Target, a Sphingobium protein annotated as Integron (possibly a single domain of it): MRTLIALILLTVAGGASAASESPLNKRQAAVLERALLGKVPQAPVQCVARDLLNDVEPIGDTILLYRLGPKRLYRNDLVGRCSALGPGSIPVIQRVGPDYCAGDVVRTVDRQSGRLRGGACALGPFIAYRAREN

Starting binder, an 81-residue miniprotein: GSQLVVFRLLSGNTFEVLAKSLMENIKDKPEMFFSFILPEEGEILNLRVERLKDGSHEIAEVEIRRGKEVERRKLGLRLKN

Predicted starting complex, target first:
């Protein structure tokens, strides 16, 4: 009973992590694909009234989805590094006015400690998606 | 839920830091707005912050949105300079 197994240590040389700009993993991409299924994108807009947006879902650290019901949503692709988006984090949008607008600064707060995390990013333009007419 | 999150933000001094940073960058604005996204609760907390005459700021109003339900509560919570 002397199995001297050569423990092969897999050394990952030099992992450069792209914190806030990581691509979506397969599960996140599937969530996005399902949310957009059967919907057609509209021309981008810069601002959306606050009272239209009641339900927001982050997808990875790059996308906010604002659902308006089963047939409509707004997609916002974030600009810059939102490295702390995800479970256990609270995105905070610093709005200059009463609406959500492209360029509004997004910060992230750690849910557990209540402390500000990492760097800031910004809202991009909003793309409305509406169910196909046919 | 959302009330506990707001208390944590205030206790951690994070909201005061965020509000002060924004106000220093746009100091001519009498009002500022913050939206805290709470995906796990399915809620959005909207805060309106007003600039007082002495240059300090206060949280004037908190709005909690959860689906079609909206609760608004006026506050007079002064933020330290």

The site centres on an exposed target strand running from I90 to R95. The binder's third strand pairs with it through backbone hydrogen bonds from F33, T35's position (serine at the start) and I37. Hydrophobic target residues, including V56, I90, V92 and I93, meet the binder's side chains here, while target R50 and R111 form salt bridges at the edges. All structures and binding outcomes described here are computed, and none comes from an assay. Each variant is built on, and compared with, the best design so far, called the incumbent.

Introduced into the starting design, I to T at position 37 and E to V at position 40 produce a large predicted loss in binding. Binder I37, in the pairing strand, rests against target V56, P91 and I93 and shares a backbone hydrogen bond with P91. The smaller, more polar threonine keeps only V56. In the following loop, valine cannot replace the salt bridge from E40 to target R111. Binder P39 also leaves target P58, and a new hydrogen bond from binder N46 to target R95 evidently does not compensate. Either substitution could be responsible.

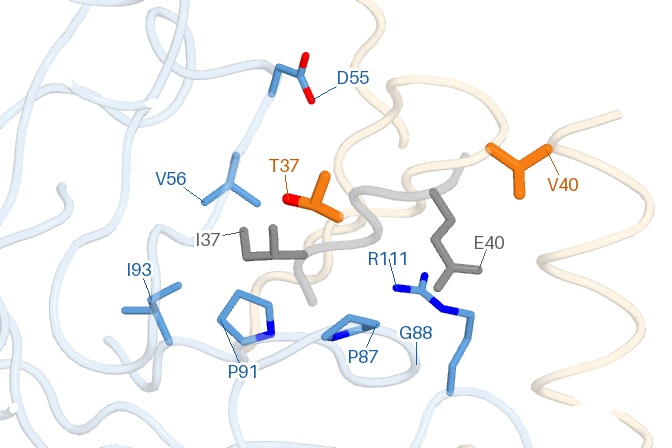
I to T at position 37 and E to V at position 40 near target V56, P91, I93 and R111, with old side chains gray, new ones orange and target residues blue. Each close-up shows one of several predicted models, with close polar atoms joined by dashes; some don't hold up in repeat predictions, and the text doesn't count them.

For the complex, P to M at position 39 is predicted to be a strongly affinity-reducing change. Binder P39 lies just past the pairing strand, against target P58, and the methionine variant cannot be placed reliably on the target. Proline restricts the backbone, so it may hold this loop in a shape that a flexible residue does not maintain.

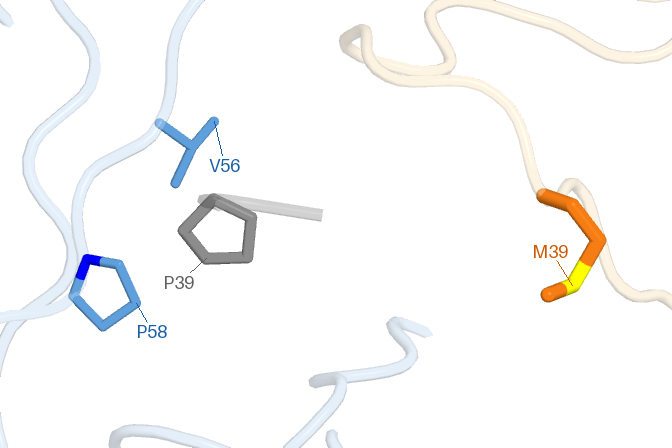
P to M at position 39, overlaid on the earlier pose beside target V56 and P58.

The binder bearing F to N at position 36 and E to K at position 40 is predicted to underperform the incumbent by a wide margin. No dependable binding geometry emerges. Binder F36 covers target I90 and V92, a nonpolar surface poorly suited to asparagine, and lysine puts a positive charge where E40 pairs with target R111. Both are plausible causes.

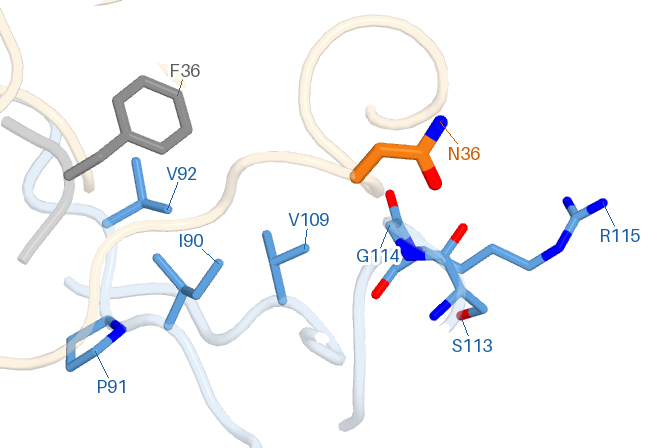
F to N at position 36, overlaid on the earlier pose near target I90, P91 and V92.

In terms of predicted binding, N to L at position 25 with S to T at position 35 is an improvement over the incumbent. N25, in the binder's helix, has no lasting target contact, whereas leucine reaches target V92, Q94 and L116. Threonine keeps the serine's backbone pairing with target I93, its hydrogen bond to R95 and its packing against Y100. It gives up a hydrogen bond to Y100 but adds packing against I93. Both substitutions bring nonpolar surface to nonpolar partners, which may explain the gain, though their shares are unknown. This variant becomes the incumbent.

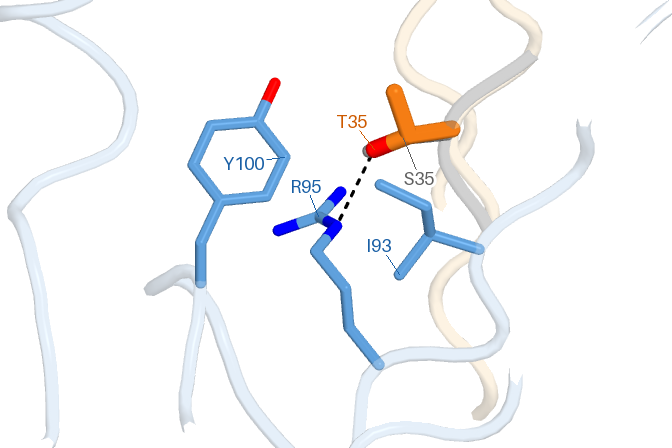
S to T at position 35, with target I93, R95 and Y100.

Together, K to Y at position 20 and E to A at position 41 produce a large loss in computed binding. In the incumbent, helix residue K20 donates a hydrogen bond to the backbone of target S113 and touches G114, while loop residue E41 forms a salt bridge with target R111. The variant's placement is uncertain. Alanine removes the charge pair and tyrosine may be too bulky for the target loop, but the two effects are not separated.

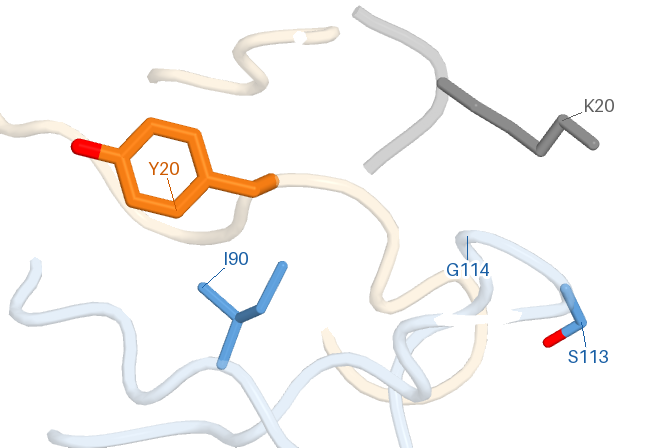
K to Y at position 20, overlaid on the earlier pose near target I90, S113 and G114.

The variant with L to I at position 18 and I to K at position 37 is predicted to have much lower affinity. Either residue at binder position 18 only grazes target I90. K37 keeps contact with target V56 and finds a salt bridge with D55, but loses both packing and backbone pairing with P91. The binder shifts, and its K20 leaves target S113 and G114. As with threonine earlier, the result suggests that position 37 suits a hydrophobic residue, although neither replacement is tested alone.

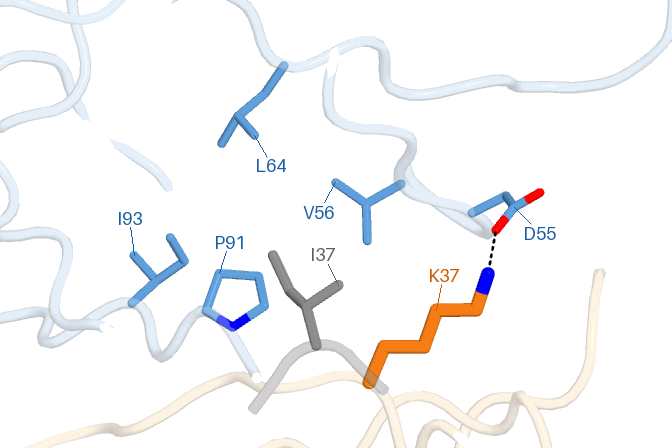
I to K at position 37, with target D55, V56, P91 and I93.

The binder bearing L to E at position 25 and T to S at position 35 falls far below the incumbent in predicted binding. It has no well-defined position on the target. Glutamate would bring a charge to the largely nonpolar patch at target V92 and L116, and serine lacks the methyl group that probably gives T35 its contact with target I93. Serine is compatible with a modelled complex in the starting design, so glutamate is the more suspect, without being proved the cause.

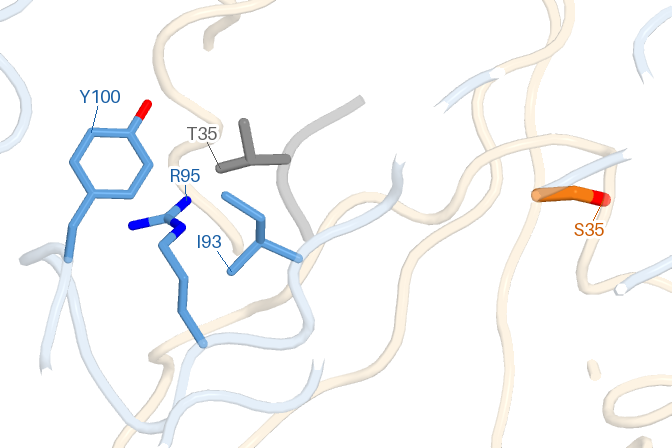
T to S at position 35, overlaid on the earlier pose with target I93, R95 and Y100.

For predicted binding, G to A at position 67 with R to Y at position 72 is neither a gain nor a loss. Binder position 67 only brushes target N54 before and after. R72 forms a salt bridge with target D51 but also lies near the like-charged R50, so losing both interactions with tyrosine may roughly cancel out. Elsewhere, binder F15 gains contacts with target I90 and R111 as V17 and K20 lose some of theirs. The incumbent is retained.

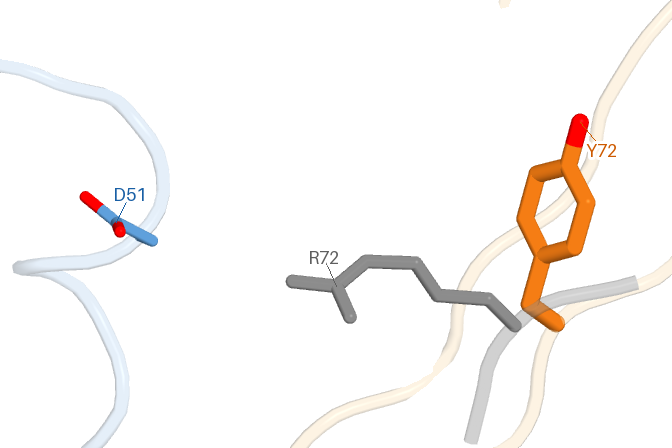
R to Y at position 72, with target D51.

Introduced into the incumbent, L to K at position 4 produces a predicted gain in binding. Neither residue makes steady contact with the target from this position in the binder's first strand. The differences appear in the second strand, where F15 now meets target I90, V17 moves from target R111 and G114 to V109, and L18 forms a backbone hydrogen bond with G114. Binder K20 loses its bond to target S113. The effect appears indirect, and the contacts do not show how lysine causes it. This variant becomes the incumbent.

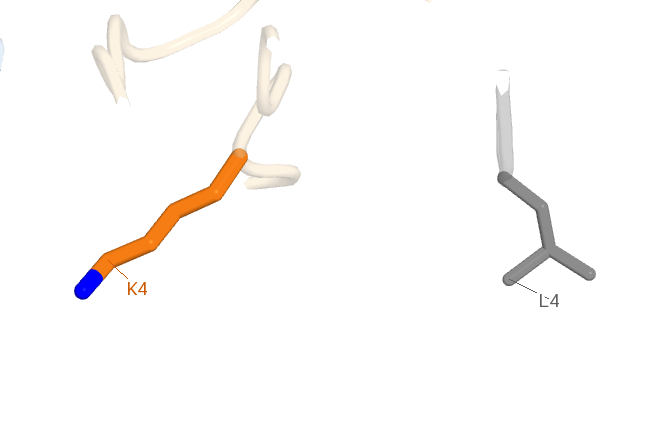
L to K at position 4, with the old binder overlaid on the new pose and no target residue near enough to draw.

The substitution I to P at position 26 is predicted to reduce affinity. I26, in the loop after the binder's helix, has no steady target partner. Proline gains a contact with target R107, but binder F15, V17 and L18 lose their recently acquired interactions with target I90, V109 and G114. The constrained backbone may alter how the helix and second strand sit.

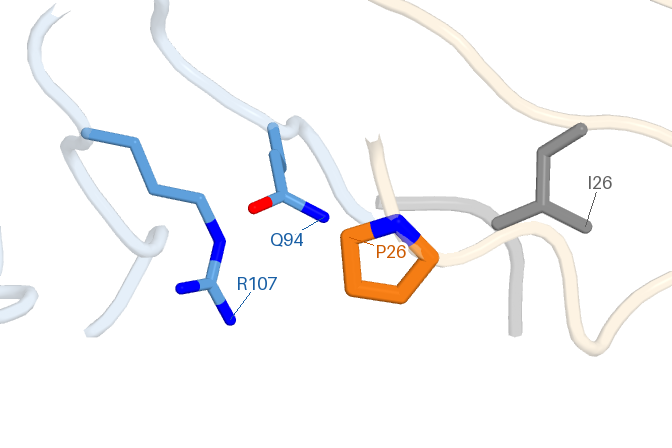
I to P at position 26, with target Q94 and R107.

The binder bearing K to R at position 29 and T to S at position 35 is predicted to perform far worse than the incumbent. The complex is no longer modelled with confidence. Binder K29 is a loop residue without a persistent target contact, while T35 lies against target I93 and Y100. Serine could weaken that packing, but this pair cannot show which substitution matters.

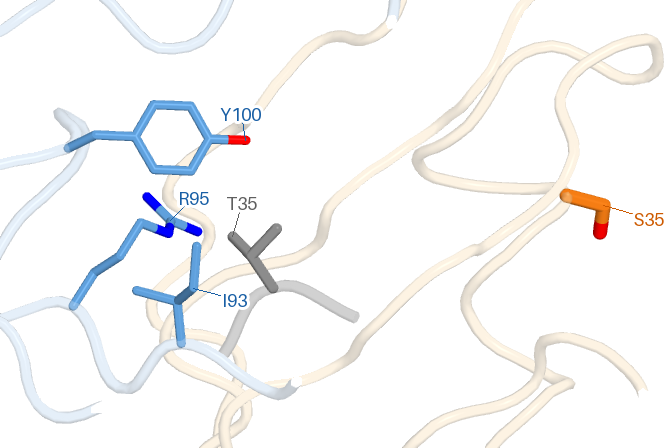
T to S at position 35, overlaid on the earlier pose beside target I93, R95 and Y100.

In the computed comparison, K to R at position 29 with F to L at position 34 is a large step backward. Again there is no reliable placement. Binder F34 lies over target V92 and Q94 from the pairing strand, and leucine offers a smaller surface with no flat ring. Its effect here is confounded with that of the arginine.

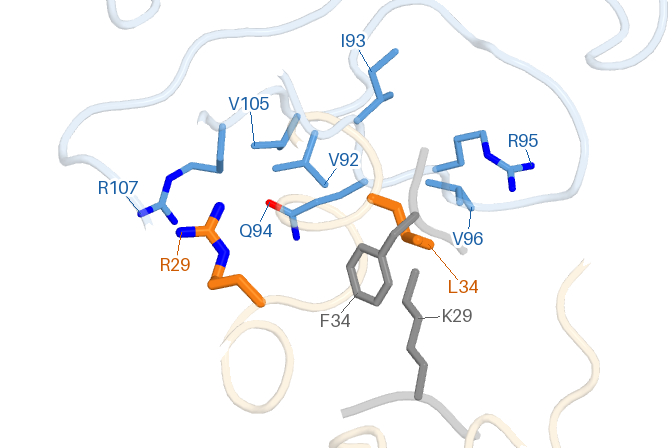
K to R at position 29 and F to L at position 34, overlaid on the earlier pose near target V92, Q94 and V96.

On its own, F to L at position 34 produces a large predicted loss in binding. The binding geometry becomes uncertain, so this substitution is sufficient without the arginine. Hydrophobicity alone seems inadequate over target V92 and Q94, where the size or shape of the aromatic ring probably matters.

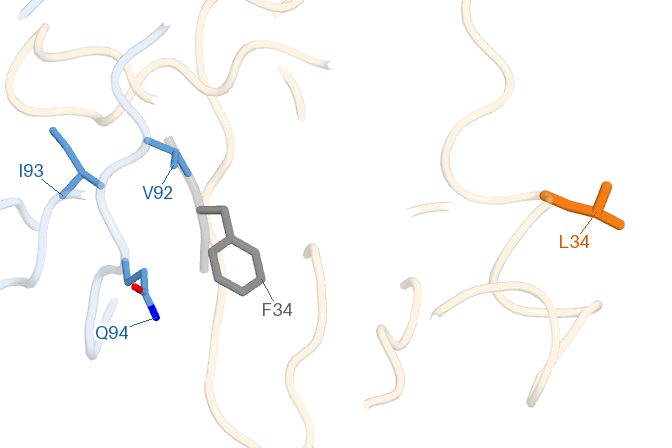
F to L at position 34, overlaid on the earlier pose with target V92, I93 and Q94.

Alone, K to R at position 29 is a strongly affinity-reducing change in the prediction. It too leaves the complex poorly defined, although the charge is conserved and K29 has no steady target partner. The contacts do not explain this. It does mean that the earlier loss with arginine and serine together cannot be assigned to the serine.

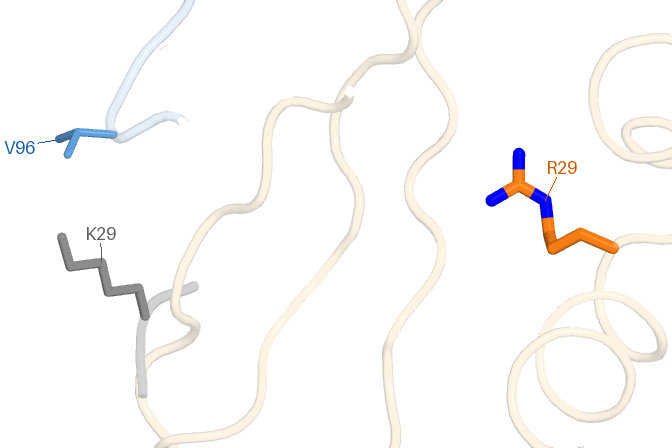
K to R at position 29, overlaid on the earlier pose near target V96.

The binder bearing S to M at position 21 greatly underperforms the incumbent in predicted binding. From the helix, S21 forms hydrogen bonds to the backbone of target G114 and L116. Methionine trades these for packing against target V109. Binder I37 gains contact with target I93, but F15, V17 and L18 lose their interactions with I90, V109 and G114. A small hydroxyl side chain probably lets the target loop approach closely, whereas a long nonpolar one may hold it away.

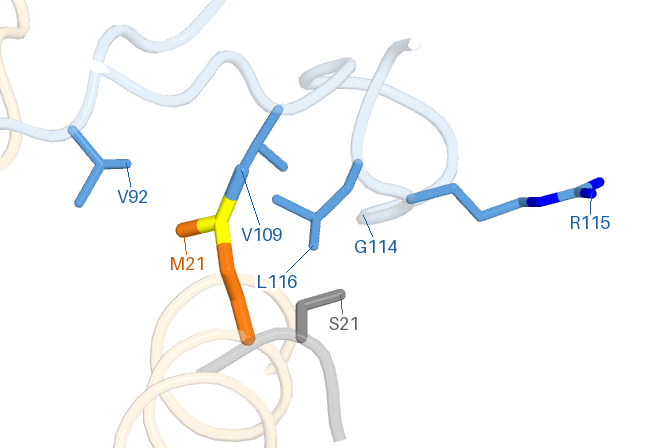
S to M at position 21, with target V109, G114, R115 and L116.

In terms of predicted binding, F to L at position 34 with T to S at position 35 is far behind the incumbent. No trustworthy arrangement of the complex results. Both substitutions trim side chains that cover the target strand, at V92 and Q94 for F34 and at I93 for T35. Since leucine alone already causes a large loss, the serine's contribution remains unknown.

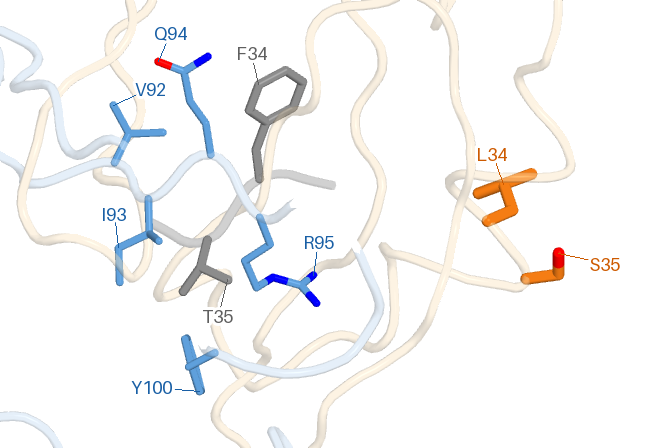
F to L at position 34 and T to S at position 35, overlaid on the earlier pose with target V92, I93, Q94 and Y100.

Introduced into the incumbent, E to Q at position 24 produces a large loss in modelled binding. Helix residue E24 rests against target L116, and the glutamine variant has no clear placement. The two side chains are similar in size, so the negative charge may matter near this arginine-rich surface or within the binder. No salt bridge to the target supports that inference.

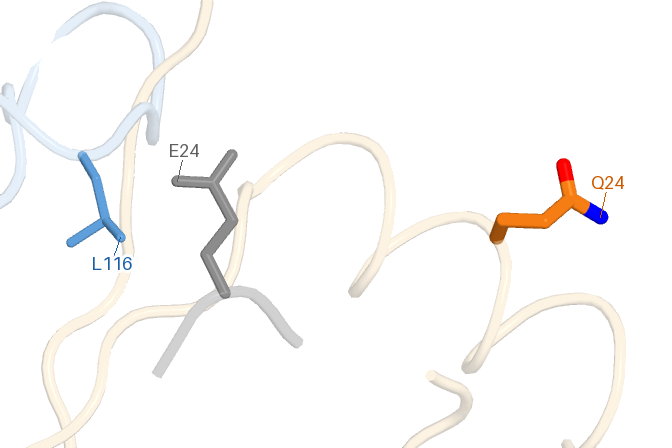
E to Q at position 24, overlaid on the earlier pose beside target L116.

The best design overall carries L to K at position 4, N to L at position 25 and S to T at position 35. It is predicted to bind far better than the starting design, with a confidently modelled interface.

Final binder: GSQKVVFRLLSGNTFEVLAKSLMELIKDKPEMFFTFILPEEGEILNLRVERLKDGSHEIAEVEIRRGKEVERRKLGLRLKN

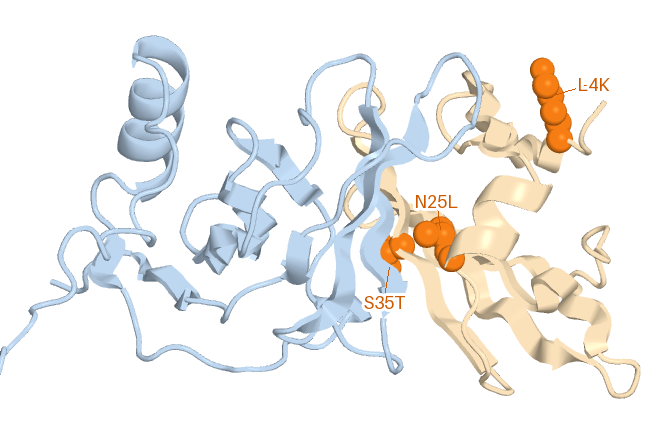
The whole final complex, with the target pale blue, the binder pale orange and side chains that differ from the start shown as orange spheres.

The predictions favor a binder that pairs its backbone with target P91, I93 and R95 and covers that strand with well-fitted side chains. These are aromatic F34 over target V92 and Q94, F36 over I90 and V92, T35 against I93 and Y100, and hydrophobic I37 against V56 and P91, followed by rigid P39 at target P58. On the binder's helix, they favor a small hydrogen-bonding S21 for the backbone of target G114 and L116, glutamate at position 24, and hydrophobic L25 against target V92 and L116. Acidic E40 and E41 complement target R111, and the untested E63 pairs with target R50. The evidence for positions 25, 35, 36, 37, 40 and 41 comes only from paired substitutions.

The predictions disfavor polar or charged replacements on the hydrophobic patches, loss of the acids facing target R111, bulk at position 21 and proline at position 26. A new salt bridge or packing contact does not appear to repay lost backbone hydrogen bonds. Even conservative substitutions at positions 24, 29 and 34 are predicted to be costly, and lysine is favored at positions 4 and 29 although neither makes steady contact with the target.